The antibody covers a largely helical face of a ferritin-like domain-containing protein from Bacillales, where aromatic and aliphatic side chains lie beside acidic ones and a stretch of loop.

Target sequence: MLENSYIFSAINCYAKLAKMAPNVAERNQILEIRNDEIKHFHQFVQIYTNVTGQQPKPQITEECPNTYLQGLEFAIEDEQKTVDFYLEISDETSDAHLKELLRRIAADEQNHAVWFLYYFVKSK

Starting antibody, with each chain numbered sequentially: VH: EVQLVESGGGLVQPGRSLRLSCAASGFLNKFDTIHWARQVPGKGLEWVSGIRLLGDRAEYADSVKGRFAMSRDNAKNSLYLEMNSLRTEDTALYYCAKDVQGFRGLDLGGEDVWGQGTTVTVSS VL: DIQMTQSPSSLSASVGDRVTITCRASQSIFRDLSWYQQKPGKAPKLLINSASRLQSGVPPWFSGSGSGTDFTLTISSLQPEDFATYYCQQRRRKRYTFGQGTKVEIK

Co-folded model of the target and the binder:
Amino acid sequence: MLENSYIFSAINCYAKLAKMAPNVAERNQILEIRNDEIKHFHQFVQIYTNVTGQQPKPQITEECPNTYLQGLEFAIEDEQKTVDFYLEISDETSDAHLKELLRRIAADEQNHAVWFLYYFVKSK
Amino acid sequence: EVQLVESGGGLVQPGRSLRLSCAASGFLNKFDTIHWARQVPGKGLEWVSGIRLLGDRAEYADSVKGRFAMSRDNAKNSLYLEMNSLRTEDTALYYCAKDVQGFRGLDLGGEDVWGQGTTVTVSS
Amino acid sequence: DIQMTQSPSSLSASVGDRVTITCRASQSIFRDLSWYQQKPGKAPKLLINSASRLQSGVPPWFSGSGSGTDFTLTISSLQPEDFATYYCQQRRRKRYTFGQGTKVEIK
Repeated sequence: MLENSYIFSAINCYAKLAKMAPNVAERNQILEIRNDEIKHFHQFVQIYTNVTGQQPKPQITEECPNTYLQGLEFAIEDEQKTVDFYLEISDETSDAHLKELLRRIAADEQNHAVWFLYYFVKSK
Repeated sequence: EVQLVESGGGLVQPGRSLRLSCAASGFLNKFDTIHWARQVPGKGLEWVSGIRLLGDRAEYADSVKGRFAMSRDNAKNSLYLEMNSLRTEDTALYYCAKDVQGFRGLDLGGEDVWGQGTTVTVSS
Repeated sequence: DIQMTQSPSSLSASVGDRVTITCRASQSIFRDLSWYQQKPGKAPKLLINSASRLQSGVPPWFSGSGSGTDFTLTISSLQPEDFATYYCQQRRRKRYTFGQGTKVEIK
């Protein structure tokens, strides 16, 4: 129902980022990261809905960066903030299943940030 | 639609205790965070403490840590700030506030809400 | 804690003036910066979150910019109702510290 409304700027921007990648290996890794992000986004929407009884509302999407380096910087910051958010919620909930799920998702997000940082360093 | 009303302020001697209440009307989302902030008349704002309604873990400013404690009564839709070992520098107008919160293109918390404040005067 | 330094502490301006208020963080807060307006005797009102996201009902002559450590609130054409004190607040790390405030007064 809200799937397109829940495609946030990071997911849209990762597709653009992949198109700017200088080689197939980087492009394919970025597309795999994007697929993980779509899964994590849907998992979070489900968590939010289960906890609150309400669906989250979409916000206005942001413009995506126009260069590969700027796109990688955006991605690094987005992933780092996302890791912090998931870990904060994990620390706050008393639901053991939710704690473990959020820690697993945060680990995936941190792994994504490392890939983006690696590509950023290679491209400088 | 959410409103916050502070109460429990008053004149109190140094070293004594006081409990402030923050009564909420309307629906508070479990992902919402509720904060206390204070303001000495004619001076700036100071963040005091905060809690996400998902759990029981509160955070405190260094100036009040160990002396102030947050608690809540979900049945009464109310939060409390227990202020112990009060000092003259704790004299201020105390606000209760709810955050705006966004996450990756989702609106999680709706609108910024502040109460009108309750005055605490710590004086001999 | 992350310290927030606002500049200037006060300023005098006329209706129609362009007003610029700056806020500097002691370490990077990415874009996690909010701006509040407070009129005498009233609670603070959120104008901008995430450095540049204008809140619903806030007039379009307010704008915010910046990332990292340096942030700006701009009032492009000051109106009579905009004489107030303005605060920045970092939202990156608890504890969510405020700047010292900037009082905007009528000239």

Every structure here, and every gain, loss or tie, is a computational estimate rather than a measurement.

## Variant 1

Heavy-chain G109->T and light-chain Y96->H change two residues with no steady target contact. The antibody is now predicted to bind more readily. Neither replacement contacts the target steadily, but heavy-chain L54 gains packing against target I89, and heavy-chain Q101 against F85, suggesting an indirect effect. This becomes the current lead.

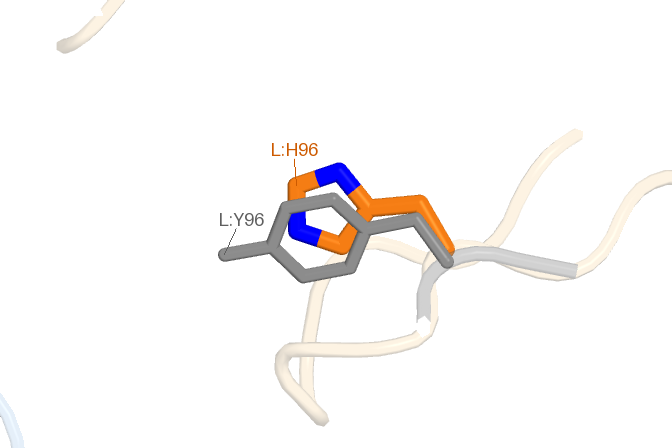
Light-chain Y96->H, with no target residue near enough to draw; close-ups show old side chains gray, new ones orange and target residues blue. In every panel, a dashed line is a polar contact in that particular model; the text follows the consensus of the predictions, so the two can differ.

## Variant 2

Heavy-chain L54->R replaces a leucine touching target I89, E92 and T93, while heavy-chain F103->G removes a ring lying against F44, T82, F85 and Y86. The predicted interaction suffers greatly. No reliable pose emerges, so lost hydrophobic packing is only a plausible explanation.

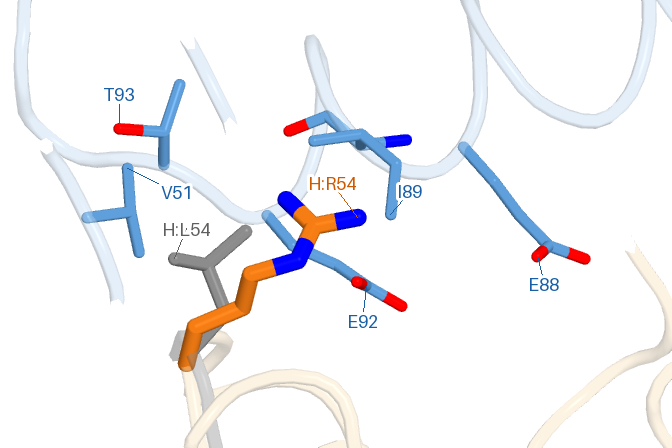
Heavy-chain L54->R, overlaid on the earlier pose, near target I89, E92 and T93.

## Variant 3

Heavy-chain L54->D changes the same leucine. Light-chain R53->Y replaces an arginine that meets target Q59, I60 and E62. The complex is expected to form less readily. The tyrosine keeps Q59 and I60 but loses the E62 salt bridge. The aspartate only grazes target E92, where like charges may repel.

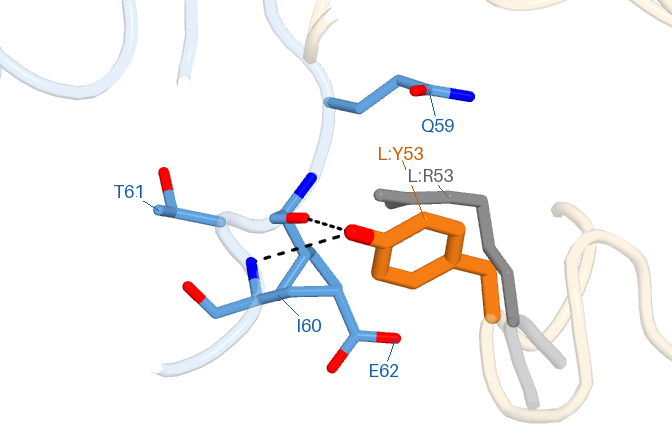
Light-chain R53->Y beside target Q59, I60 and E62.

## Variant 4

Heavy-chain K30->P alters a contact with target V51, and heavy-chain D107->V a residue whose backbone hydrogen-bonds to K57. Predicted recognition improves. Proline touches both V51 and T52, while valine keeps the backbone bond and packs against K57 and Q59. Either added contact could help. Both mutations join the current lead.

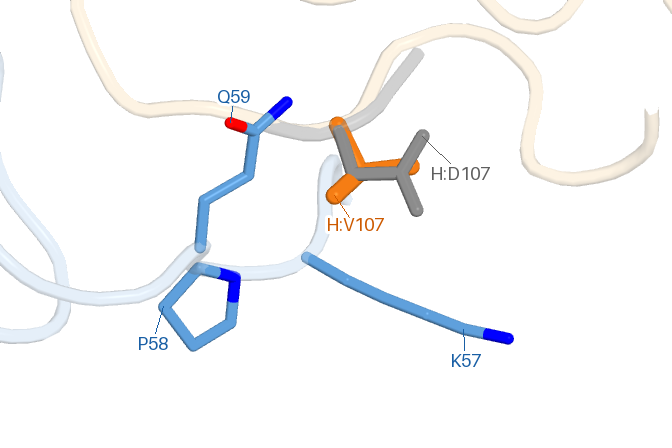
Heavy-chain D107->V beside target K57, P58 and Q59.

## Variant 5

Heavy-chain G102->Y and light-chain R53->I both concern target Q59, which the glycine brushes and the arginine hydrogen-bonds. Modelled binding is about as before. Tyrosine settles against Q59 while isoleucine hardly reaches it, so gain and loss may cancel. The current lead stays.

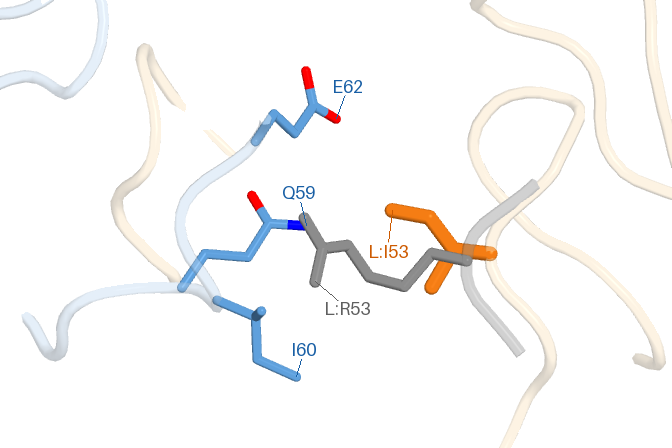
Light-chain R53->I near target Q59, I60 and E62.

## Variant 6

Heavy-chain R104->S removes salt bridges to target E37, D78, E79 and E109; light-chain D32->Y removes one to K81. The computed interaction suffers badly. Serine still meets F8 and T82, and tyrosine rests on K81, but the acidic cluster loses its counter-charge, probably a major cost.

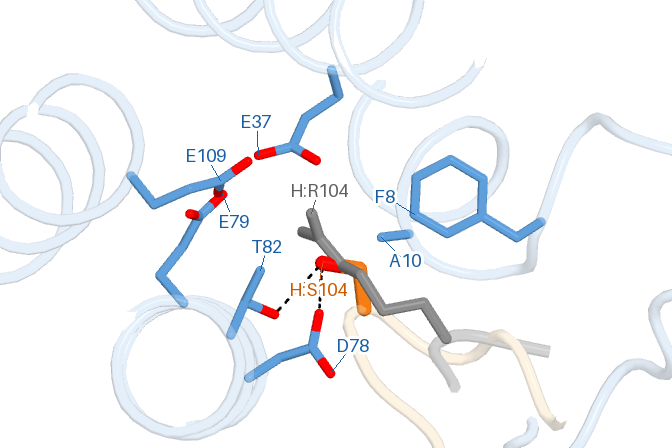
Heavy-chain R104->S amid target E37, D78, E79 and E109.

## Variant 7

Heavy-chain F31->Y alters a ring touching target Y48, V51, T52, F85 and I89. Heavy-chain L54->Q replaces a contact with V51 and I89. The complex is predicted to form less readily. Tyrosine keeps the same partners, while glutamine trades its own for a hydrogen bond to E92. Added polarity may suit this hydrophobic patch poorly.

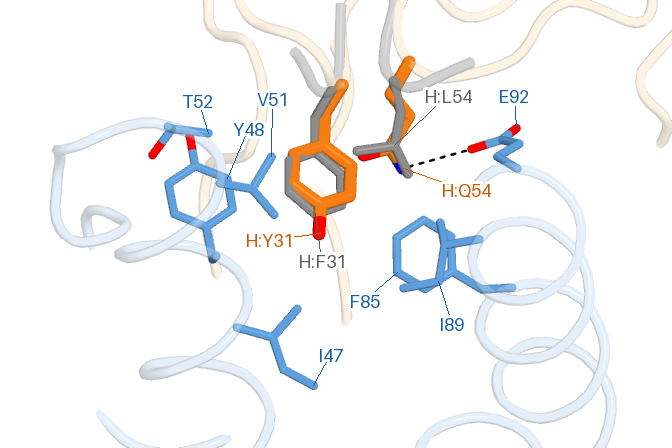
Heavy-chain F31->Y and L54->Q near target Y48, V51, I89 and E92.

## Variant 8

Heavy-chain F31->I changes that ring again, and light-chain R93->V removes a salt bridge to target D84. Recognition is expected to deteriorate sharply. Isoleucine retains only F85, and valine merely skims E88. Reduced hydrophobic coverage and lost charge pairing may both contribute.

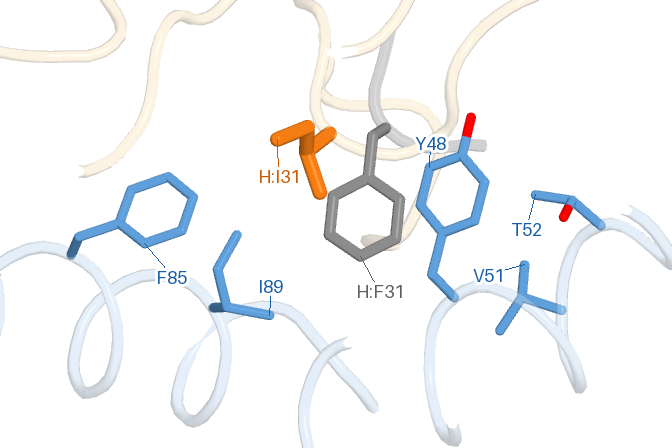
Heavy-chain F31->I near target Y48, V51, F85 and I89.

## Variant 9

Heavy-chain L54->Q, again at target V51 and I89, comes with heavy-chain L108->F, at a leucine touching F44, Y48 and F85. The antibody is predicted to bind far less readily. Glutamine turns to E92 again. Phenylalanine keeps the leucine's packing partners but loses its backbone hydrogen bond to Y48, perhaps because the larger ring shifts the loop.

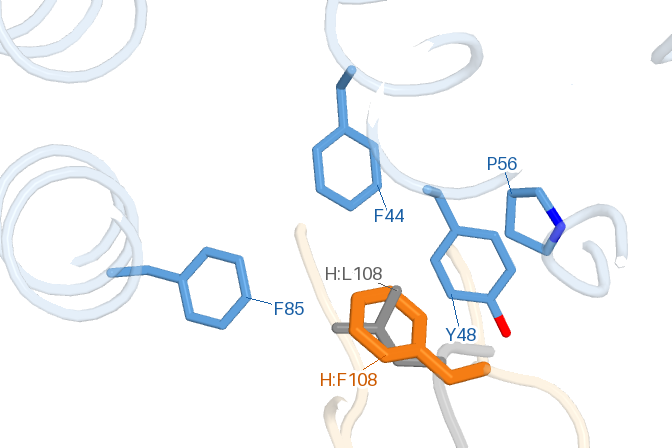
Heavy-chain L108->F among target F44, Y48 and F85.

## Variant 10

Heavy-chain L54->F enlarges the residue against target V51 and I89. Heavy-chain L106->I reshapes one touching F8, F41, F44 and P56. The modelled interaction suffers. Phenylalanine adds E92 and T93, but isoleucine loses F41, F44 and a backbone hydrogen bond to Q59. Branching nearer the backbone may limit its reach.

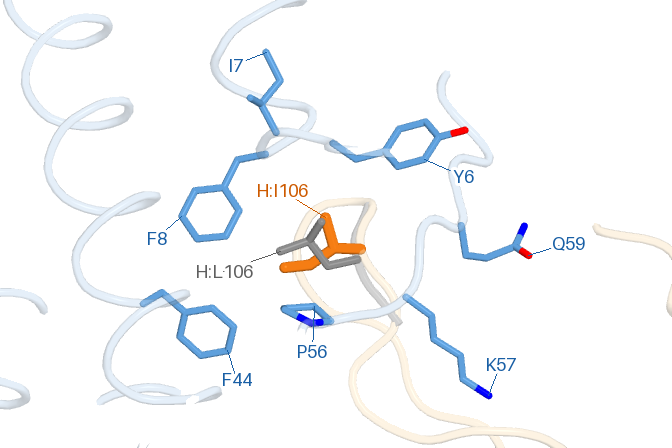
Heavy-chain L106->I near target F8, F44, P56 and Q59.

## Variant 11

Heavy-chain R104->H revisits the arginine in the acidic cluster, and light-chain R92->W replaces one paired with target D84. The complex is expected to form much less readily. Histidine hydrogen-bonds to D78 and T82, and tryptophan lies against K81, but neither makes salt bridges. Short and mostly neutral, histidine probably cannot stand in for arginine.

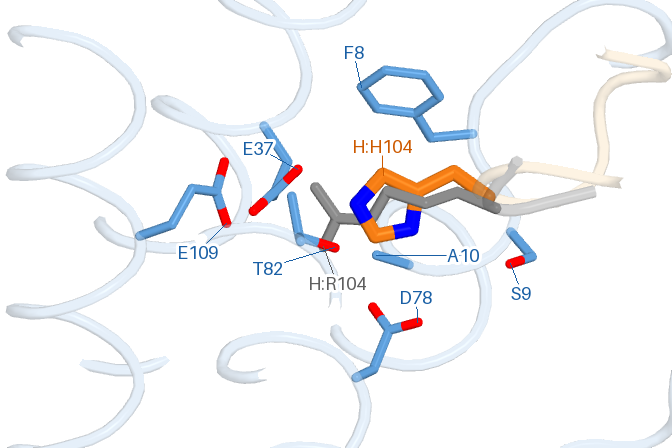
Heavy-chain R104->H near target E37, D78, T82 and E109.

## Variant 12

Heavy-chain F31->Y, on the patch around target Y48 and V51, accompanies heavy-chain F103->L, at a ring touching F8, F44, T82, F85 and Y86. Predicted recognition deteriorates greatly. Tyrosine leaves V51 and T52 for F44 and I47, and leucine loses Y86. Both sites may fit phenylalanine best.

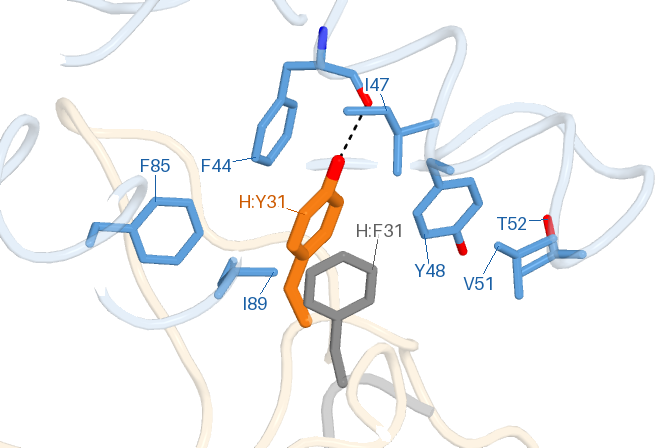
Heavy-chain F31->Y near target F44, I47, Y48 and V51.

## Variant 13

Heavy-chain R57->I changes a residue grazing target D91, and light-chain F30->W one resting on E77 and K81. Computed binding is now much weaker. Isoleucine reaches E92 and T93, and tryptophan swaps E77 for Q80. Heavy-chain N29 loses target Y48 and heavy-chain F31 loses V51 and T52, suggesting an unfavorable shift in pose.

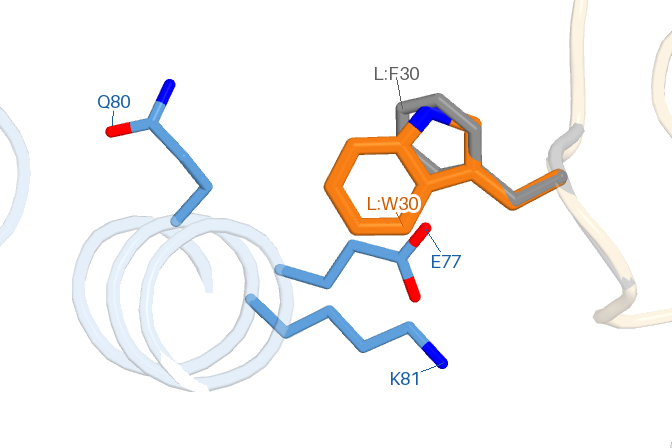
Light-chain F30->W near target E77, Q80 and K81, with the old binder overlaid on the new pose.

## Variant 14

Heavy-chain V107->N alters contacts with target K57 and Q59, and light-chain R53->I removes a hydrogen bond to Q59. The predicted interaction is essentially unaffected. Asparagine preserves the backbone bond to K57, which may matter more than the side chain, while isoleucine only brushes Q59 and I60. Neither mutation is kept.

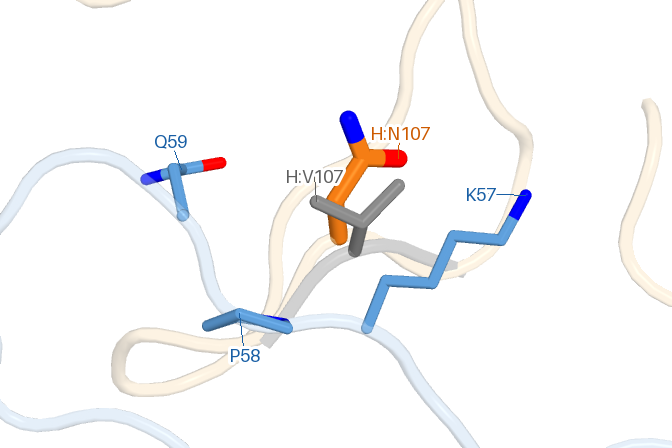
Heavy-chain V107->N beside target K57, P58 and Q59.

## Variant 15

Heavy-chain R52->K changes an arginine paired with target E88 and E92, and light-chain D32->T an aspartate paired with K81. The complex is expected to form less readily. Lysine only packs against E88, and threonine makes no steady contact. The lost salt bridges are the likely cause.

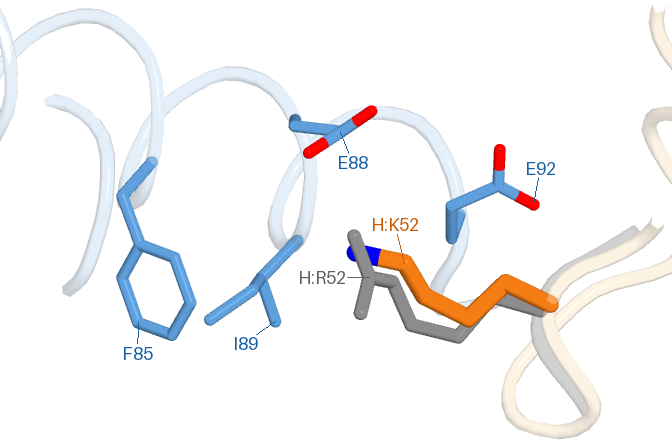
Heavy-chain R52->K near target E88, I89 and E92.

## What the predictions favor

The best design is variant 4, carrying heavy-chain K30->P, D107->V and G109->T with light-chain Y96->H.

Final sequence: VH: EVQLVESGGGLVQPGRSLRLSCAASGFLNPFDTIHWARQVPGKGLEWVSGIRLLGDRAEYADSVKGRFAMSRDNAKNSLYLEMNSLRTEDTALYYCAKDVQGFRGLVLTGEDVWGQGTTVTVSS VL: DIQMTQSPSSLSASVGDRVTITCRASQSIFRDLSWYQQKPGKAPKLLINSASRLQSGVPPWFSGSGSGTDFTLTISSLQPEDFATYYCQQRRRKRHTFGQGTKVEIK

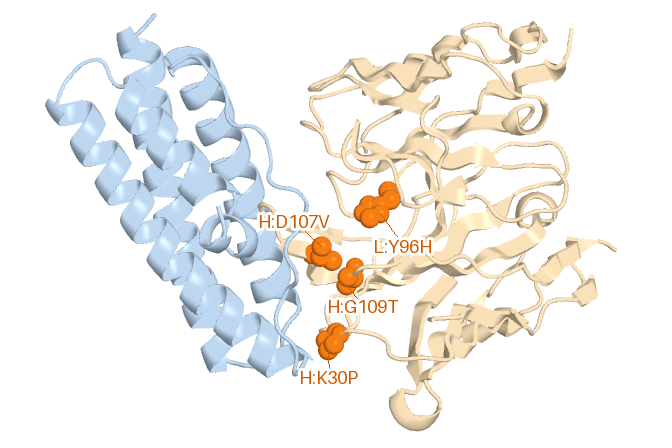
The final complex, with the target pale blue, the antibody pale orange and changed side chains as orange spheres.

Mutations come in pairs, so individual preferences are inferred. The predictions favor phenylalanine at heavy-chain 31 and 103 and leucine at heavy-chain 54, 106 and 108, covering the hydrophobic surface around target F44, Y48, V51, F85 and I89.

They also favor complementary charges: heavy-chain R104 among target E37, D78, E79 and E109, heavy-chain R52 at E88 and E92, light-chain R92 and R93 at D84, and light-chain D32 at K81.

Heavy-chain 107 and light-chain 53, beside the target loop at K57 and Q59, appear more tolerant. Avoid removing the central salt bridges or making the hydrophobic contacts polar, and treat even conservative swaps at those sites with caution.